Minibinder mutations against a gammaproteobacterial Rieske domain-containing protein

The binder covered a patch of strands and loops on a Rieske domain-containing protein from Gammaproteobacteria. Leucine and phenylalanine side chains lay across this surface, with charged and polar residues around them. The binder was a helical miniprotein of 69 residues. All structures and binding outcomes described here came from computation, and none was measured.

Target sequence: MQRRNFFKACAGLSIAAVDITANRVEAKTKKPEKMRPQVGDLLVHYDIEEGIKPILVSELELYVEQTMAFPQDSISKIVRNGSRFNKVMVIRLDPEEMDEKTLANSVNGVVAYSAICTHQGCDVNAYLKDSKEFFCFCHLSRYDPLKQGHVTNGPAQRKLAMLPLEQIGDQLIVRKKFTRKPGPA

Starting binder sequence: QEEKNRALMRRRLRFMEEMLKDPEMRRIFDRWDESQSEETLRRMENGDEEAFERFVRDLEEMQRKERQQ

The two are predicted to dock like this:
């Protein structure tokens, strides 16, 4: 008289299997263009009109406005421009003016930083030659690329993420992932 | 060289548009613009890097003064 639900328990296996299948969302695999920089990536200019060009160390002048770049997977050739948090700024500086940690992440005077301001996520899109500092227009944050991208003025409160580099031929290769999370906390 | 300086300033002006969406930064910039000599504005329009860096320092000082009030 009781327990007329036994037949529903057996039928529930089918429903549970469907629910388990529907609830088994595959762990989202981040698309390659949205993945953070990976070891072995090539740093490239990305210009919609001119296309993809490797950054060449021999073409970088010391203490001039930074060049914007994205990491490119060296095997698939996919550029990681599907997330703005992968945008990197590249500048060449005198190694003798760098602190030890900046030098350790540099190659031939070249350093790379996340281009995303740690205040509210604007692009860090200018360089002040007299002070040798990156400058973000949005709220006037400044960063020192000779010293790990630490904040020197303005409302930002976290260092820029560094992207440790190595050089193969005249090209820049990602040696390690970002030293910290790019952009705001 | 003059053309390169002008091109750099045009790029900077495009980036400044994002700054001006913030009401505090718009107010600071408008006060700067009202207070500037004609020569400073002319030099910036011509891509003068020294004038640009003075512009940045002036904005920073105005921002600092507002936060002290």
């Amino acid at each position: 008289m009781q327990r007329r639900n036994f037949f529903k328990a057996c039928a529930g296996l089918s429903i549970a299997a469907v629910d388990i299948t529907a609830n088994r969302v595959e762990a989202k695999t981040k698309k390659p263009e949205k993945m953070r920089p990976q070891v072995g990536d090539l740093l490239v200019h990305y210009d919609i009109e001119e296309g993809i060009k490797p950054i060449l160390v021999s073409e970088l002048e010391l203490y001039v406005e930074q060049t914007m770049a994205f990491p490119q997977d060296s095997i698939s050739k996919i550029v990681r421009n599907g997330s703005r948090f992968n945008k990197v700024m590249v500048i060449r500086l005198d190694p003798e003016e760098m602190d030890e940690k900046t030098l350790a992440n540099s190659v031939n005077g070249v350093v790379a930083y996340s281009a995303i301001c740690t205040h509210q996520g604007c692009d860090v899109n200018a360089y002040l030659k007299d002070s040798k500092e990156f400058f973000c227009f949005c709220h006037l944050s400044r960063y020192d690329p000779l010293k790990q991208g630490h904040v020197t003025n303005g409302p930002a409160q976290r260092k820029l993420a560094m992207l440790p580099l190595e050089q193969i031929g005249d090209q820049l290769i990602v040696r390690k992932k970002f030293t910290r999370k790019p952009g705001p906390a | 060289q003059e053309e390169k300086n002008r091109a750099l300033m045009r790029r900077r002006l495009r980036f400044m548009e994002e700054m001006l969406k913030d009401p505090e930064m718009r107010r600071i910039f408008d006060r700067w613009d009202e207070s500037q000599s004609e020569e400073t504005l002319r030099r910036m329009e011509n891509g003068d890097e020294e004038a640009f860096e003075r512009f940045v320092r002036d904005l920073e000082e105005m921002q600092r003064k507002e936060r002290q009030q």

At the start, the binder's first helix ran past target Glu65, Asn125, Phe137 and Cys138. The following loop and second helix met target His139 and Leu140, and the fourth helix covered target Leu128, Phe135 and Leu140. Each mutant was made from, and compared with, the best design so far, called the template.

1. Arg11Glu with Glu49Trp was predicted to bind more weakly than the starting template. In the first helix, Arg11 had formed a salt bridge with target Glu65, whereas Glu11 found no stable partner. In the fourth, Glu49 had only grazed target Tyr127 and Lys129, and Trp49 rested against Leu128 and Lys129. Putting an acid near Glu65 may have cost more than the indole added, although the two mutations were not separated.

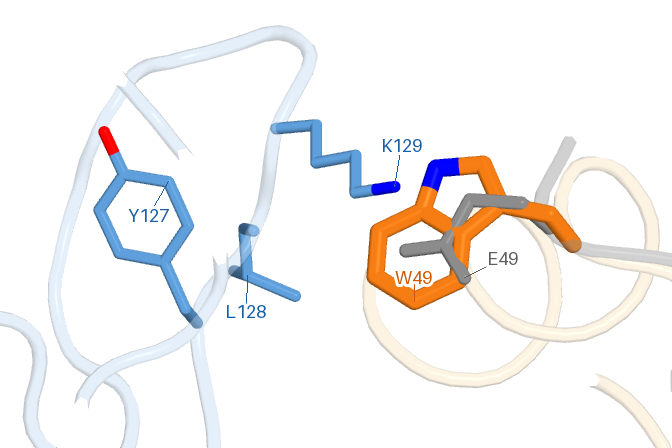
Glu49Trp beside target Tyr127, Leu128 and Lys129, with the old side chain in gray, the new one in orange and target residues in blue. Throughout, dashed lines are the polar contacts of just the one model drawn; the text follows the consensus of the predictions, so the two can differ.

2. Leu59Phe came out far behind in the prediction. Both side chains lay against target Leu140 from the fourth helix, but in the mutant, binder Met25 and Glu60 lost their packing on that leucine, and Glu18 left target Cys138. The rigid ring probably fitted poorly in a space shared by several binder side chains.

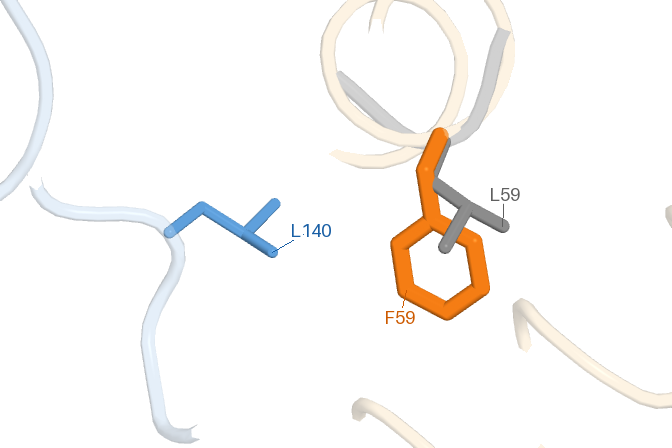
Leu59Phe at target Leu140, with the old binder superimposed on the new pose.

3. The mutant carrying Met16Asp and Val56Tyr was predicted to bind much more weakly. Met16, in the first helix, had covered target Phe137, and Val56, in the fourth, had sat against Leu128 and Phe135. The mutant could not be placed reliably, so its contacts were unknown. Either a charge against a nonpolar surface or a large ring in a valine's space could have been responsible.

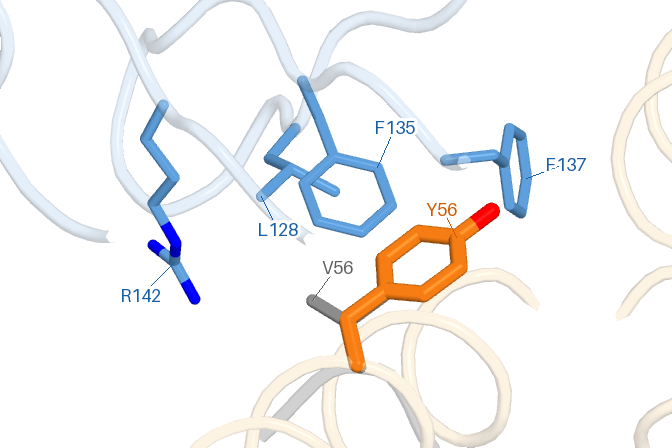
Val56Tyr near target Leu128, Phe135, Phe137 and Arg142, with the mutant overlaid on the template's pose.

4. Phe15Ser and Glu60Val together fell well behind in the prediction. Phe15, in the first helix, had leaned on target Asn125 and Phe137, and Ser15 hydrogen-bonded to the former while still touching the latter. Val60 kept the fourth helix's contact with target Leu140 but lacked the glutamate's salt bridge to Arg142 and hydrogen bond to Asn153. Losing those polar links was a plausible cause, though other contacts also changed, including binder Arg12 leaving target Phe137.

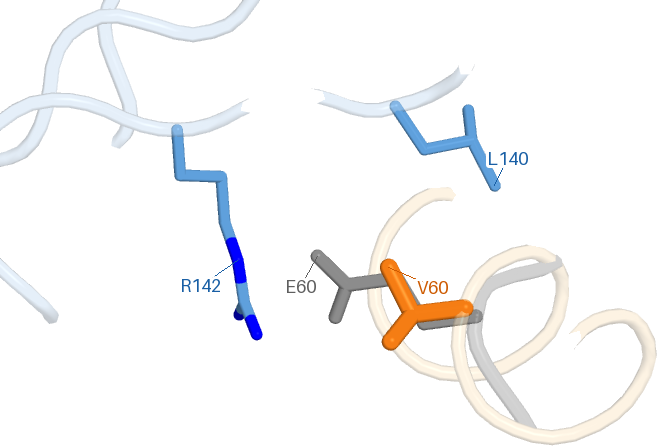
Glu60Val beside target Leu140 and Arg142, with the old binder superimposed on the new pose.

5. Asp33Tyr with Glu53Leu was predicted to bind more tightly and became the template. Asp33, in the second helix, had no lasting contact, while Tyr33 reached Phe7 near the target's N-terminus. Glu53, in the fourth helix, had hydrogen-bonded to the backbone of target Lys129 and Asp130, but at the price of sitting near the negative charge of Asp130. Leu53 gave up those bonds and kept the packing on Leu128 and Asp130. Binder Arg57 also gained a salt bridge to Asp130, and Phe55 met target Phe137. Relief of repulsion and added nonpolar contact could both have helped.

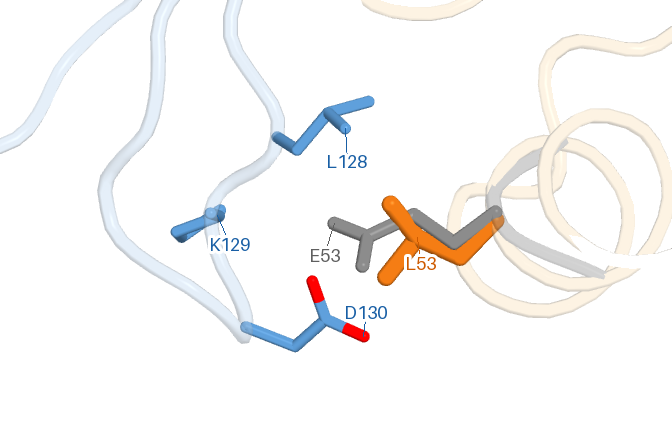
Glu53Leu beside target Leu128, Lys129 and Asp130, with the old binder superimposed on the new pose.

6. Combining Glu45Met with Leu53Ile gave weaker predicted binding. Glu45, in the third helix, had touched target Phe6, but Met45 made no consistent contact. Ile53 stayed on target Asp130 and no longer reached Leu128, perhaps because isoleucine branches closer to the backbone. Binder Trp32 and Tyr33 also came off target Phe7, so the loss could not be assigned to one site.

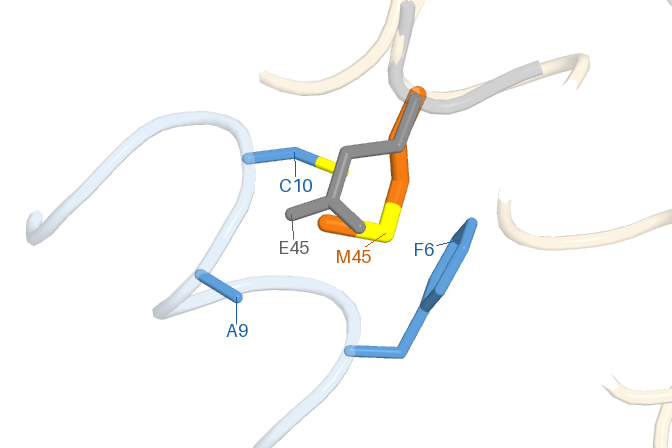
Glu45Met near target Phe6, Ala9 and Cys10.

7. Leu13Tyr with Phe15Gln came out about level with the template in the prediction, and neither mutation was kept. Leu13, in the first helix, had lain on target Phe6 and Phe7, while Tyr13 only brushed Phe6. Phe15 had contacted target Asp123 and Asn125 in this template. Gln15 hydrogen-bonded to Glu65 and Asn125 and touched Ala126 and Phe137, but binder Leu8 and Arg12 lost their hold on Glu65. Gains and losses appeared to cancel.

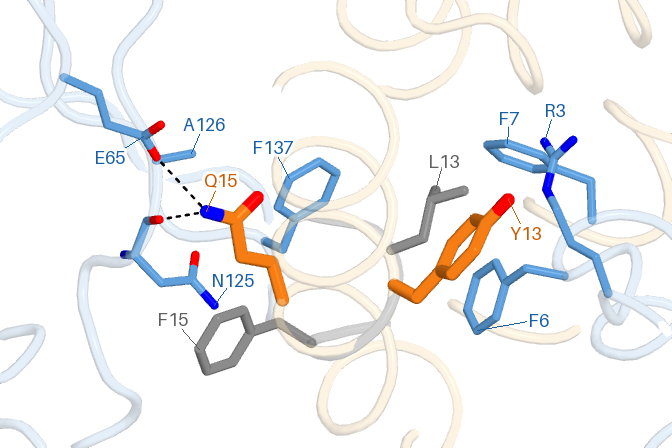
Phe15Gln and Leu13Tyr with target Arg3, Phe6, Phe7, Glu65, Asn125, Ala126 and Phe137, the old binder superimposed on the new pose.

8. Glu18Gln with Leu53Glu came out behind in the prediction. Gln18, in the first helix, touched target Cys138 just as the glutamate had. Glu53 recovered its hydrogen bonds to the target backbone, but again placed an acid beside target Asp130, and the salt bridge from binder Arg57 disappeared. This mirrored mutant 5 and suggested that those hydrogen bonds did not repay the repulsion, although an effect of Gln18 could not be excluded.

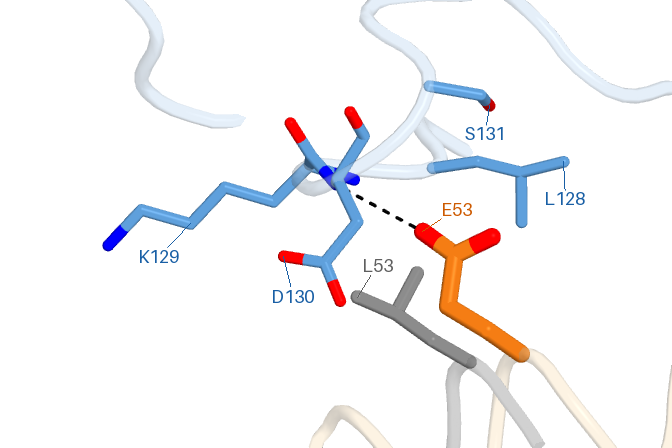
Leu53Glu beside target Leu128, Lys129, Asp130 and Ser131.

9. Glu34Ala left predicted binding essentially unchanged and was not carried forward. Neither side chain at this second-helix position held a contact with the target, which probably explained why removing the charge mattered so little.

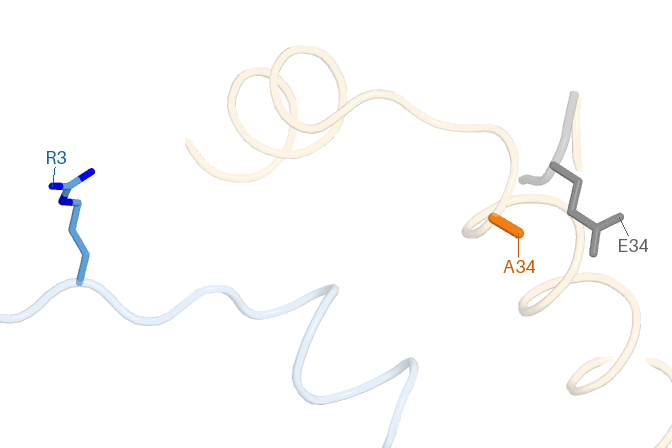
Glu34Ala shown with target Arg3.

10. Met25Phe was predicted to bind far more weakly. From the second helix, Met25 had fitted against target His139 and Leu140, whereas Phe25 left both and merely skimmed Phe137. Binder Glu18 and Asp22 also lost their packing on target Cys138 and His139. A flexible methionine could apparently follow this target loop in a way that a flat ring could not.

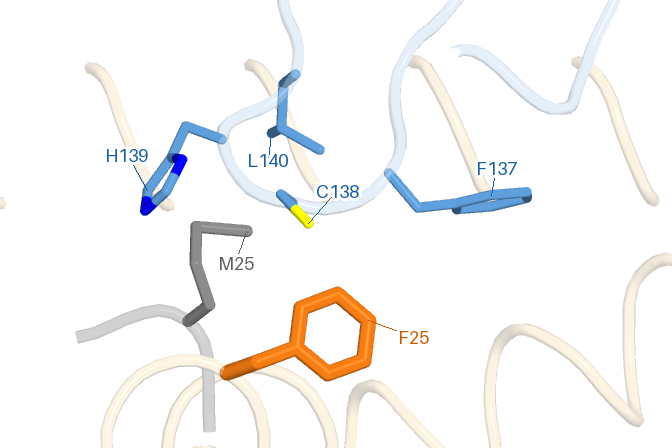
Met25Phe beside target Phe137, Cys138, His139 and Leu140.

11. With Leu13Glu and Glu49Val, the mutant came out far behind in the prediction. Glu13 lost the leucine's contacts with target Phe6 and Phe7, and Val49 lost the glutamate's light touch on Tyr127 and Lys129. The binder also shifted on the target. A carboxylate was likely a poor partner for phenylalanine rings, but either mutation could have driven the change.

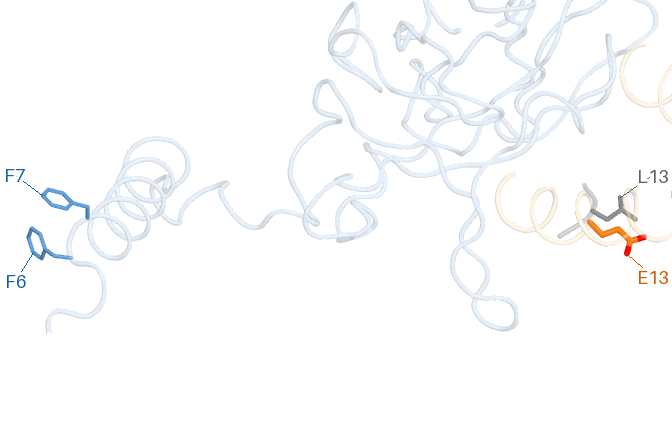
Leu13Glu near target Phe6 and Phe7.

12. Glu49Asp was predicted to bind more weakly. The shorter acid lost even the glancing contact with target Tyr127 and Lys129, and nearby binder Phe52 came off target Leu128. Since the charge was the same, reach seemed to matter here. Length alone might not suffice, as the tryptophan in mutant 1 had made contact without offering lysine a negative partner.

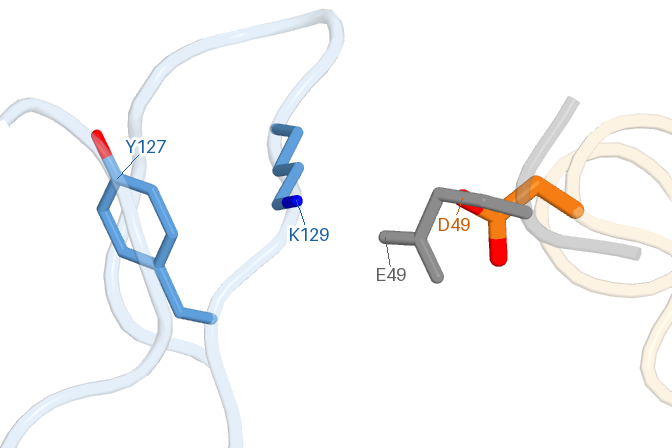
Glu49Asp near target Tyr127 and Lys129.

13. For Met19Phe with Leu59His, predicted binding was much weaker. Phe19, in the first helix, retained the methionine's contacts with target Phe137 and Cys138. His59 hardly reached target Leu140, where leucine had packed, and binder Trp32 left target Phe7. Together with mutant 2, this suggested that rings suited position 59 poorly, while the effect of Phe19 remained unresolved.

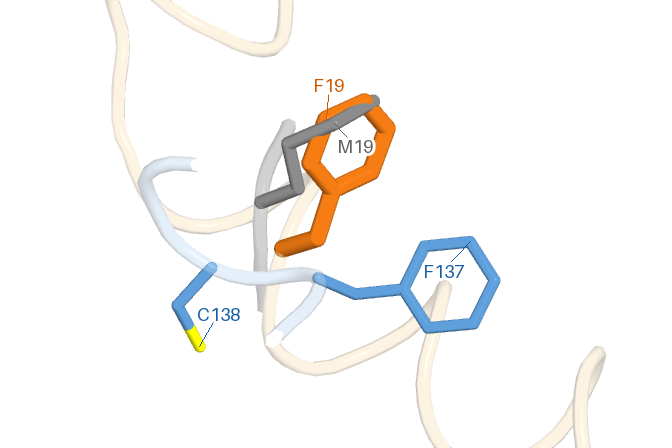
Met19Phe beside target Phe137 and Cys138.

14. Arg12Tyr came out ahead in the prediction and became the template. Arg12, in the first helix, had formed a salt bridge with target Glu65 and touched Phe137. Tyr12 instead lay on Ala126 and hydrogen-bonded to the backbone of Tyr127. Elsewhere, binder Met16 gained target Phe6, and Val56 lost Leu128. A ring with a hydroxyl anchored to this strand was apparently worth more than the salt bridge.

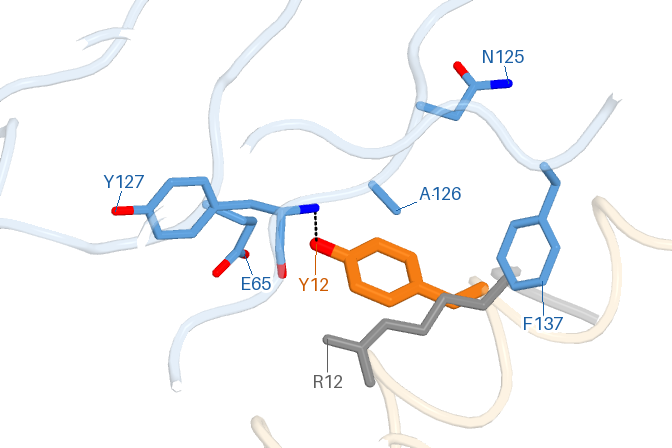
Arg12Tyr among target Glu65, Asn125, Ala126, Tyr127 and Phe137.

15. Phe15Gly was predicted to bind more tightly and was kept. Glycine retained only a trace of the ring's contact with target Asn125 and Phe137. However, binder Arg11, a helical turn away, now hydrogen-bonded to the backbone of target Gln66 and Asn125 and lay against Met68. This seemed to outweigh lost packing elsewhere, including binder Leu13 on target Phe7. Removing the ring probably made room for the arginine. Arg11 had also reached Gln66 alongside Ser15 in mutant 4, hinting that Glu60Val was the costly mutation there.

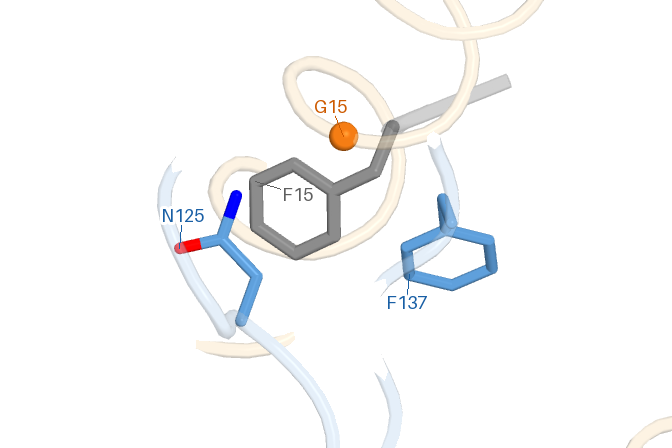
Phe15Gly beside target Asn125 and Phe137.

The best design overall was mutant 15, carrying Arg12Tyr, Phe15Gly, Asp33Tyr and Glu53Leu. It came out far ahead of the starting binder in the prediction, and its interface was modelled with confidence.

Final binder sequence: QEEKNRALMRRYLRGMEEMLKDPEMRRIFDRWYESQSEETLRRMENGDEEAFLRFVRDLEEMQRKERQQ

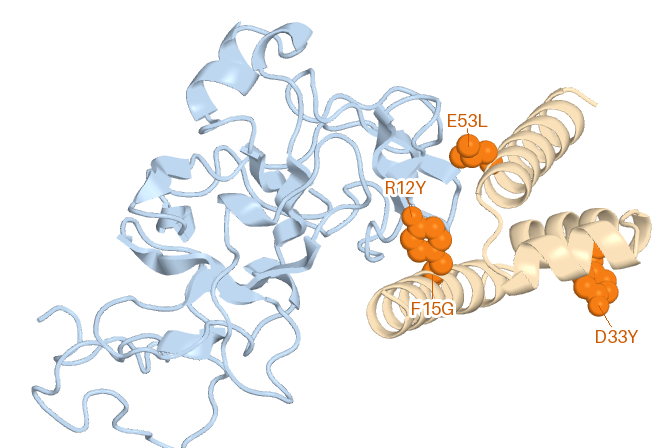
The final complex, with the target in pale blue, the binder in pale orange and side chains that differed from the start as orange spheres.

The predictions favored a nonpolar center, with binder Met16, Met19, Phe52 and Val56 covering target Phe137, Cys138, Leu128 and Phe135. Around target His139 and Leu140, they favored aliphatic side chains at binder Met25 and Leu59, where every mutant with a ring fell far behind. In the first helix, they favored tyrosine at 12 and, alongside it, glycine at 15, with Arg11 reaching the target backbone.

At the edge, the favored arrangement paired binder Glu49 with target Lys129, Arg57 with Asp130, and Glu60 with Arg142 and Asn153, and placed an uncharged leucine at 53. The predictions argued against shortening Glu49. Less certainly, since these mutations came in pairs, they also argued against acids at binder positions 11, 13, 16 and 53, a bulky ring at 56, and loss of the acid at 60.